The target is a probable 2-phosphosulfolactate phosphatase from bacteria: MQIDVILTPSELNDINLSGRSATVIDVLRATTTMVTALDAGCRDIIPCPSVEEATRLAETLGRENVILCGERDGNKINGFDLGNSPLEFTEPVVKNKTLLMSTTNGTSVISRAKPATVLSIAGFLNAGAVAGFLTSGGSDILLICSGKLGRFSLEDMLCAGLLAGLVWEANPAAILTDGARMAVSLYKKEGKSLLKAFKQSQHGEYLVSLGYLEDLKYASQLDISRTVPVFKDGRIMKS

The starting binder is a nanobody, numbered sequentially along its chain: DVQLQASGGGSVQAGGSLRLSCVASQNIDDFLAVGWYRQVPGSQRERVALIMDELIQYAGSVEGRFTISRDNAKNSIYLQMNNLKPEDSAVYYCRAQYYKVYWGQGTQVTVSS

Folding the sequences together gives this model.
Amino acid sequence: MQIDVILTPSELNDINLSGRSATVIDVLRATTTMVTALDAGCRDIIPCPSVEEATRLAETLGRENVILCGERDGNKINGFDLGNSPLEFTEPVVKNKTLLMSTTNGTSVISRAKPATVLSIAGFLNAGAVAGFLTSGGSDILLICSGKLGRFSLEDMLCAGLLAGLVWEANPAAILTDGARMAVSLYKKEGKSLLKAFKQSQHGEYLVSLGYLEDLKYASQLDISRTVPVFKDGRIMKS
Amino acid sequence: DVQLQASGGGSVQAGGSLRLSCVASQNIDDFLAVGWYRQVPGSQRERVALIMDELIQYAGSVEGRFTISRDNAKNSIYLQMNNLKPEDSAVYYCRAQYYKVYWGQGTQVTVSS
């Protein structure tokens, strides 16, 4: 079993995803929000790479049957029902609805990772459950940090480090690539205070400047969810 | 090399409590993961509890009854075992890992009906 971590989605261009179990990580906020929405009872989530595609799909599926959600530059897309703060995705709001989600980074990364044999969704909220899922699968593992605008994101690498560390603890014979070793080392050094690390990260600072400090606090919680979202046939659902 | 010394095992009646201790020959913070495993003769060792920095995990069979903790100043890892059941009877091993895996010698826990 190999455990690999890539820092940005641009590395996907050079990686054969066939036969691998891939996990998309976008801690602030896309994957955290997806886990939260599924825990709150939404039916499924359709990641949309653009606002135009999400809007067109809402018309096709019936506007009353869906929730348009997501963000651009951190804020709710004008005309959408919800933004990308996980705290907006409560049971009364999302129960039994299909979410059409478009975000600056995370939803497009999921689309690019489609060739993977299995594609799961992780944040810190469900890290233990995802690590168990990956360990049980027995396939080579690729942890995909979504980053921000093609650049490295500290919080995603910290989550990848935790996931890689948990899989490696369960299977000490696993082979860690240089990316995976770096992620584990980063988590070991900086993971003792996740909220502090998020607040010091470039994207975390930006979200705080927009008034989303509570999203950072929420996203820093560990293992409050056992949900492992899986992307299949265009939809993210509980596994 | 790294040495782990486990202690605190013994015999107890069902419903009782025990506290296991494991003293490491070096700083617990040097490891990526520390934890407790147990083994019944003829079976593989199974994980009981794990600490990885802020993350703590338990086996489903012990969740709510067992508590893992550490004291970095004493280079020690603990397992508080409450409401013990006969199926908890096993040899308990502490484990520490980074690039190498280290095991304690084990301590026997026996829970009678």
């Amino acid at each position: 079993m190999q455990i690999d971590v890539i820092l940005t989605p641009s590395e996907l261009n050079d990686i054969n995803l066939s036969g691998r179990s891939a996990t998309v990580i976008d801690v602030l906020r896309a994957t955290t929000t997806m886990v939260t929405a599924l825990d709150a009872g939404c039916r499924d989530i359709i990641p949309c790479p653009s606002v135009e595609e999400a809007t067109r799909l809402a018309e096709t599926l019936g506007r009353e049957n869906v929730i348009l959600c997501g963000e651009r530059d951190g804020n709710k897309i004008n005309g959408f029902d919800l933004g990308n703060s996980p705290l907006e995705f409560t049971e009364p709001v999302v129960k039994n609805k299909t979410l059409l989600m478009s975000t600056t980074n995370g939803t497009s990364v999921i689309s690019r990772a489609k060739p993977a044999t299995v594609l799961s969704i992780a944040g810190f909220l469900n890290a233990g459950a995802v690590a168990g899922f990956l360990t049980s699968g027995g396939s080579d593992i690729l942890l995909i940090c979504s980053g921000k605008l093609g650049r490295f994101s500290l919080e995603d690498m910290l989550c990848a480090g935790l996931l890689a560390g948990l899989v490696w603890e369960a299977n000490p014979a696993a082979i860690l690539t240089d990316g995976a070793r770096m992620a584990v080392s980063l988590y070991k050094k900086e993971g003792k205070s996740l909220l502090k690390a998020f607040k010091q990260s470039q994207h975390g600072e930006y979200l705080v400047s927009l008034g989303y400090l509570e999203d950072l606090k929420y996203a820093s919680q560990l293992d409050i969810s056992r949900t492992v979202p899986v992307f299949k046939d265009g939809r993210i659902m509980k596994s | 090399d790294v040495q782990l010394q486990a202690s605190g095992g013994g015999s107890v009646q069902a419903g009782g409590s025990l506290r296991l201790s494991c003293v490491a020959s070096q700083n617990i913070d040097d490891f990526l993961a520390v934890g407790w495993y147990r083994q019944v003769p003829g079976s593989q060792r199974e994980r009981v509890a794990l600490i990885m920095d802020e993350l703590i995990q338990y086996a489903g069979s012990v969740e709510g009854r067992f508590t893992i903790s550490r004291d970095n100043a004493k280079n020690s890892i603990y397992l508080q075992m409450n409401n013990l059941k006969p199926e908890d009877s096993a040899v308990y091993y502490c484990r520490a890992q980074y690039y190498k895996v280290y095991w304690g010698q084990g301590t026997q826990v026996t829970v009678s009906s």

Every structure and every shift in binding described here is a computed prediction, and none has been measured.

We first change the binder by F31I, and the prediction is a large impairment of binding. In CDR1, Phe31 makes a backbone hydrogen bond to the target's Lys188, while the isoleucine candidate cannot be placed reliably. Isoleucine has the same backbone, so the ring may matter for shaping the loop. The starting binder remains the template, our best design so far.

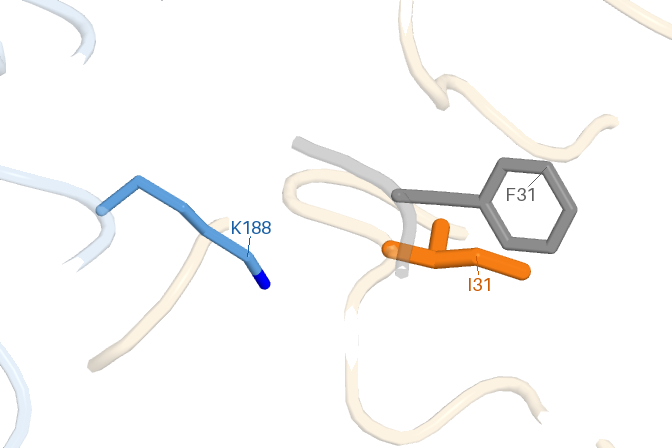
F31I is overlaid on the template's pose, with the old side chain gray, the new one orange and the target's Lys188 blue. Throughout, dashed lines are the polar contacts of just the one model drawn; the text counts only contacts that most of the models share.

With K100R, predicted affinity stays about where it was. Neither lysine nor arginine at this CDR3 position keeps steady contact with the target, and we keep the lysine.

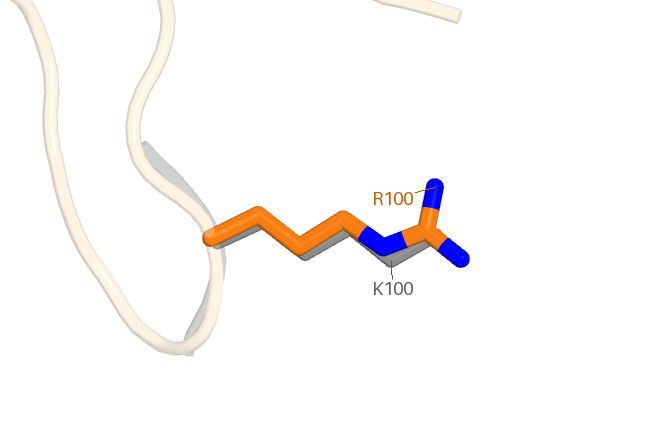
K100R is shown with no target residue near enough to draw.

Predicted binding after L32I: greatly reduced. Leu32 in CDR1 rests against the target's Trp168 and Val184, but with isoleucine no dependable pose emerges. Both are hydrophobic, which suggests that shape matters here. Leucine stays.

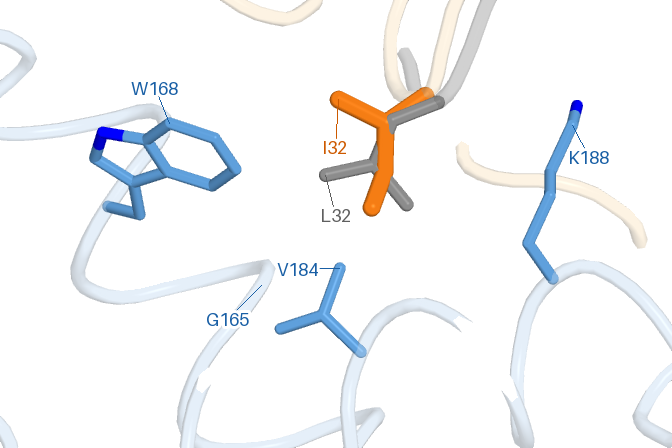
L32I appears with the target's Gly165, Trp168, Val184 and Lys188.

For E54Q+L55M+Y98F+Y99F, the computed effect on binding is roughly neutral. In CDR2, Gln54 adds a hydrogen bond to the backbone of the target's Gly191, while Met55 gives up the target's Leu222. In CDR3, Phe98 moves from the target's Trp168 to Lys188, and Phe99 reaches the target's Arg181 as well as Trp168. Gains and losses may cancel, and the template stands.

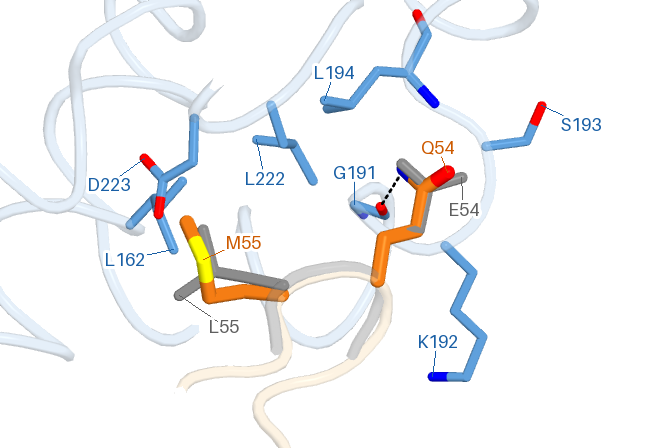
L55M and E54Q appear with the target's Leu162, Gly191, Lys192, Leu222 and Asp223.

L50I is evaluated next, and the prediction for binding is strongly unfavorable. Leu50 in CDR2 lies against the target's Glu169, whereas the candidate finds no convincing placement. Branching nearer the backbone may fit poorly here, so we keep leucine.

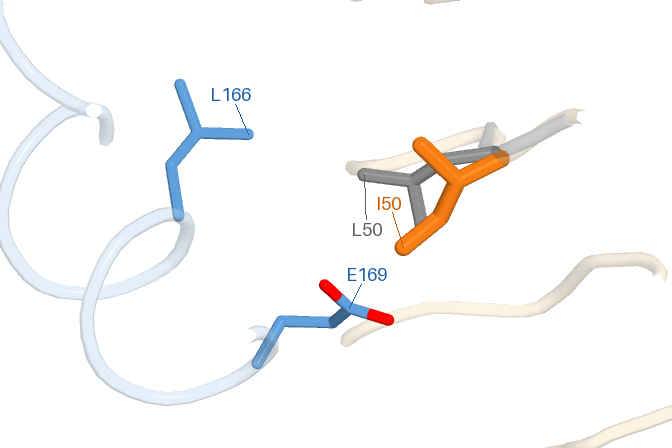
L50I is overlaid on the template's pose beside the target's Leu166 and Glu169.

We change the binder by D53P+E54D+Y98T+Y99S, and modelled binding is severely impaired. Asp54 gains a hydrogen bond to the target's Tyr187, but Pro53 forfeits aspartate's salt bridge to the target's Lys188. The small Thr98 and Ser99 only graze the target's Trp168, where both tyrosines rested. No single change can be blamed, and none is kept.

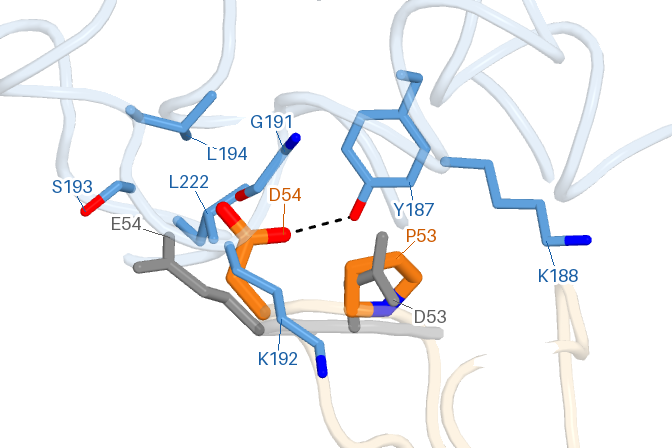
E54D and D53P appear with the target's Tyr187, Lys188, Gly191 and Lys192.

With Y99E, predicted affinity rises. Glu99 in CDR3 still leans on the target's Trp168 and adds a salt bridge to its Arg181. That charge pairing probably explains the gain, which comes even though the binder's Met52 loses the target's Leu162. This candidate becomes the template.

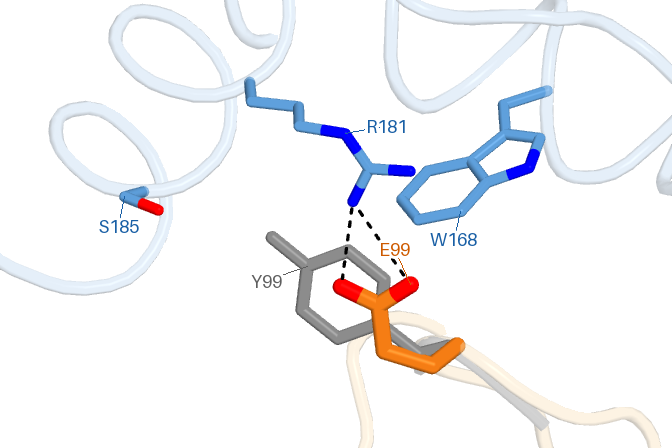
Y99E appears with the target's Trp168, Arg181 and Ser185.

Expected binding after A33F: reduced. Ala33 in CDR1 hardly reaches the target's Glu169, and phenylalanine presses against it. However, the binder's Gln97 and Tyr98 lose contacts with the target's Trp168, and its Val101 leaves the target's Pro172. The added bulk may disturb CDR3, and the template is unchanged.

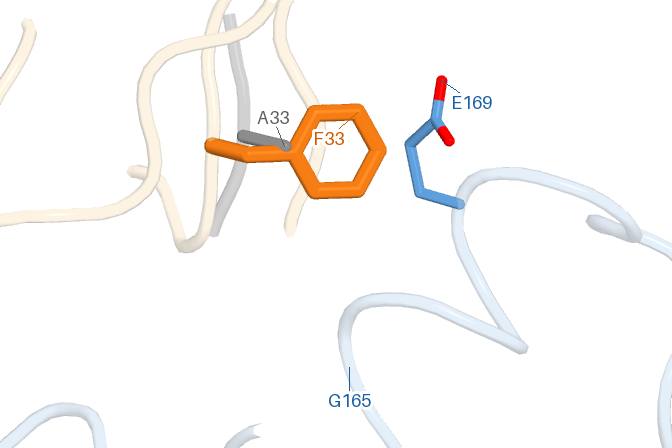
A33F appears with the target's Gly165 and Glu169.

For D53P+L55G+R95K+Y98F, the predicted effect on binding is very unfavorable. Gly55 abandons leucine's hydrophobic contacts with the target's Leu162, Leu166 and Leu222. Binder positions 53 and 95 lose their salt bridges to the target's Lys188 and Glu169. The whole pose shifts, bringing Lys95 to the target's Asp223 and Phe98 to its Tyr187. We cannot separate these effects, and we discard the set.

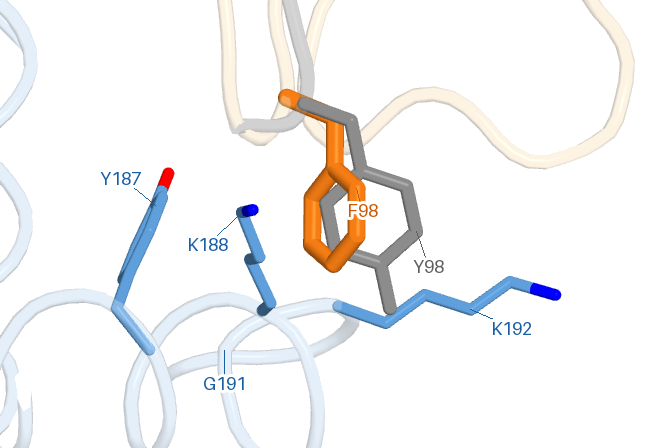
Y98F appears with the target's Tyr187, Lys188, Gly191 and Lys192, the old binder overlaid on the new pose.

D53G is evaluated for its effect on binding, and the computed call is favorable. Asp53 in CDR2 pairs with the target's Lys188 and rests on its Tyr187, whereas glycine only skims the surface. Meanwhile the binder's Leu32 gains the target's Lys188, and its Met52 gains the target's Leu162 and Glu169. A small, flexible residue may let these side chains settle closer. We carry Gly53 forward.

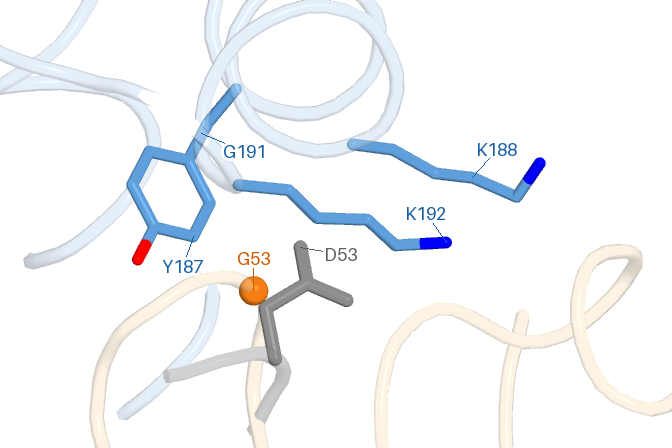
D53G appears with the target's Tyr187, Lys188, Gly191 and Lys192.

The binder is changed by D29E+D30G+F31I+R95Y, and what follows is a large predicted loss of binding. In the template, Asp29 forms a salt bridge with the target's Lys192, and Arg95 with its Glu169. The candidate has no trustworthy pose. Losing arginine's charge could hurt, but F31I was already damaging alone, so the cause stays open. The template stands.

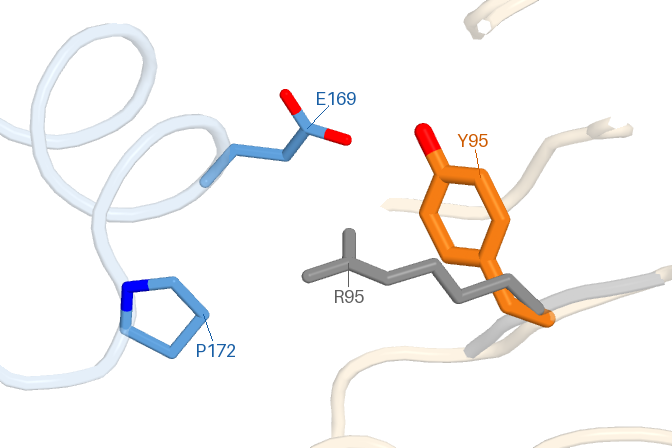
R95Y is overlaid on the template's pose beside the target's Glu169 and Pro172.

With L55I, modelled affinity falls. Ile55 keeps the target's Leu162, Leu166 and Asp223 but loses its Leu222, and the binder's Met52 and Glu54 also shed contacts. Isoleucine seems to fill this largely hydrophobic patch less well, so we leave it behind.

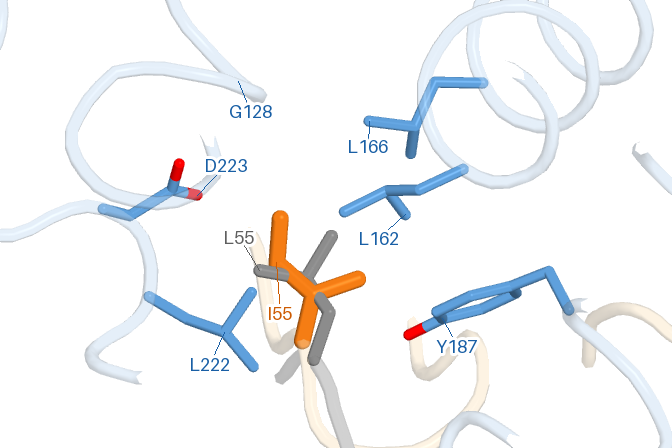
L55I appears with the target's Leu162, Leu166, Leu222 and Asp223.

Predicted binding after A33F+V34M+L55Y+Y98D: improved. Tyr55 retains all of leucine's partners and adds a hydrogen bond to the target's Asp223, which suits a hydrophobic patch with a polar edge. Phe33 settles against the target's Glu169, Met34 makes no lasting contact, just as valine made none, and Asp98 largely withdraws from the target's Trp168 and Lys188. Tyr55 is a plausible contributor, but no change is isolated. All four enter the template, including A33F, which was unfavorable alone.

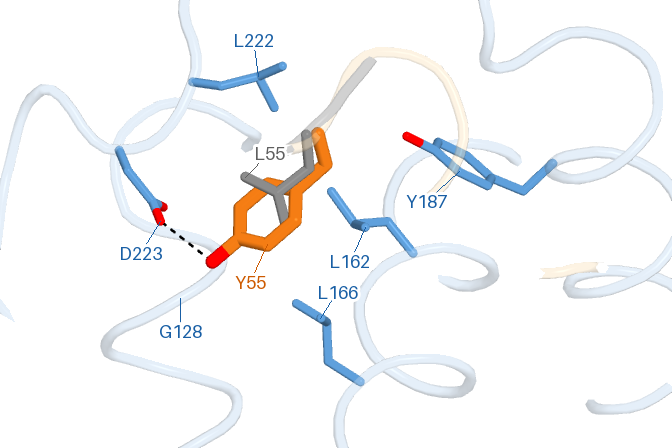
L55Y appears with the target's Leu162, Leu166, Leu222 and Asp223.

For D30Q+L32Y+F33A+E54P, the expected effect on binding is unfavorable. Gln30 keeps the backbone hydrogen bond to the target's Lys188, Tyr32 trades that lysine for the target's Gly165, and Ala33 nearly loses the target's Glu169. Pro54, lacking both a backbone NH and a polar side chain, gives up glutamate's hydrogen bonds to the target backbone at Gly191 and Leu194. Any of these could contribute, and we keep none.

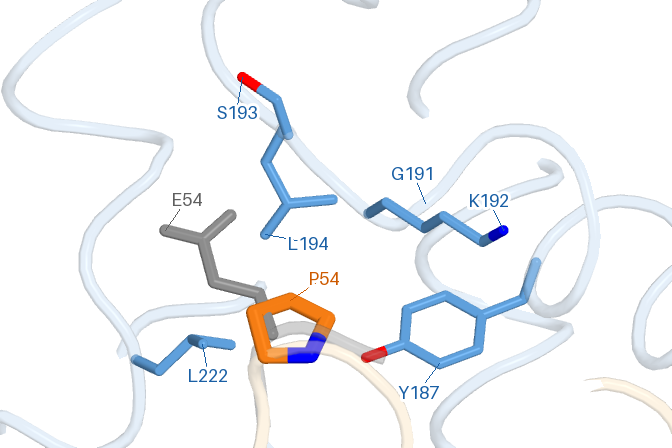
E54P appears with the target's Gly191, Lys192, Leu194 and Leu222.

We evaluate Y55R, and the prediction for binding is unfavorable. Arg55 touches the same target residues as tyrosine and even forms a salt bridge with the target's Asp223, so the contacts alone do not explain this. Placing a charge among the target's leucines may cost more than the pairing returns. Tyrosine stays.

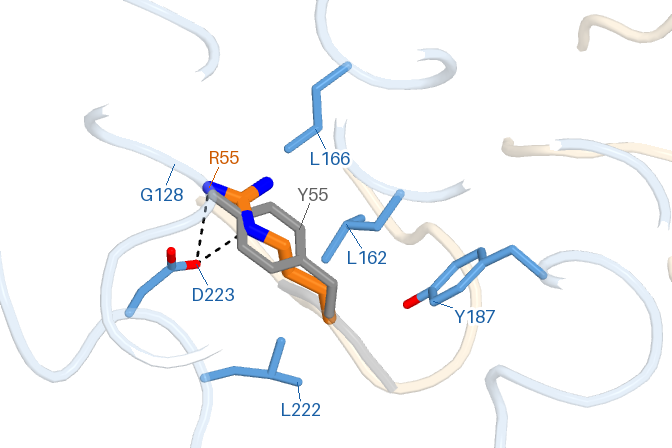
Y55R appears with the target's Leu162, Leu166, Leu222 and Asp223.

We change the binder by F31W, and computed binding is impaired. Either ring only brushes the target's Lys188. The binder's Asp29 swaps its salt bridge to the target's Lys192 for a backbone hydrogen bond, while CDR3 gains contacts. This mixed picture gives no clear cause, though loop shape may again matter. We keep phenylalanine.

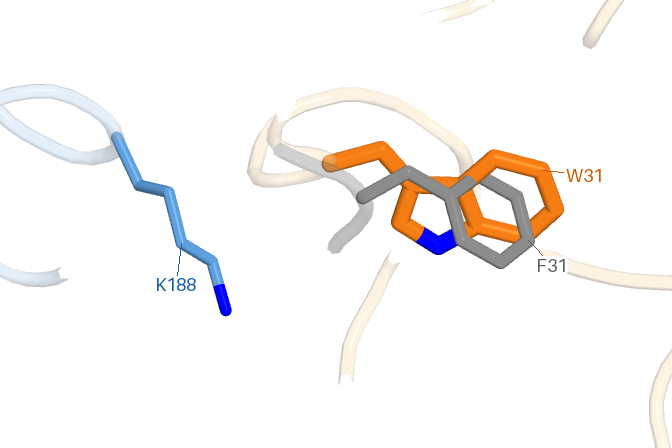
F31W appears with the target's Lys188.

With M52D, predicted affinity falls steeply. Met52 in CDR2 lies across the target's helical Leu162, Gly165, Leu166 and Tyr187. Of these, aspartate keeps only Tyr187, while gaining a salt bridge to the target's Lys192. The binder's Glu54 also loses its backbone hydrogen bond to the target's Gly191. The new charge pair apparently cannot replace hydrophobic packing, and methionine stays.

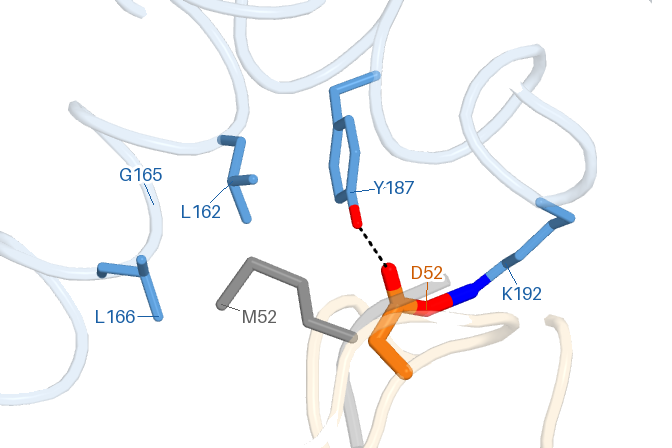
M52D appears with the target's Leu162, Gly165, Leu166, Tyr187 and Lys192.

The best design overall carries A33F+V34M+D53G+L55Y+Y98D+Y99E, has a confidently modelled interface, and is predicted to bind far better than the start: DVQLQASGGGSVQAGGSLRLSCVASQNIDDFLFMGWYRQVPGSQRERVALIMGEYIQYAGSVEGRFTISRDNAKNSIYLQMNNLKPEDSAVYYCRAQDEKVYWGQGTQVTVSS

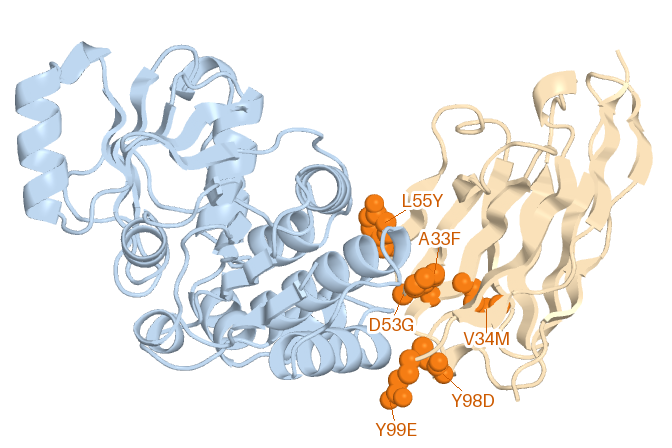
The whole final complex shows the target pale blue, the binder pale orange and the side chains that differ from the start as orange spheres.

So what does this target want from a binder? The predictions favor hydrophobic cover for its helices, with the binder's Leu32 on the target's Trp168 and Val184, and the binder's Met52 and Tyr55 on the target's Leu162 and Leu166. That tyrosine also offers a hydrogen bond to the target's Asp223. The favored design surrounds the target's Glu169 with the binder's Arg47, Arg95, Tyr37 and Leu50, and sets acidic side chains at binder positions 29 and 99 against the target's Lys192 and Arg181. In CDR2, it pairs a minimal Gly53 with a Glu54 that hydrogen bonds to the target's loop backbone.

The predictions argue against isoleucine at binder positions 31, 32, 50 and 55, and against enlarging Phe31, even though it scarcely meets the target. They also disfavor aspartate at 52 and arginine at 55, where a new salt bridge seems a poor trade for an uncharged side chain against the target's leucines.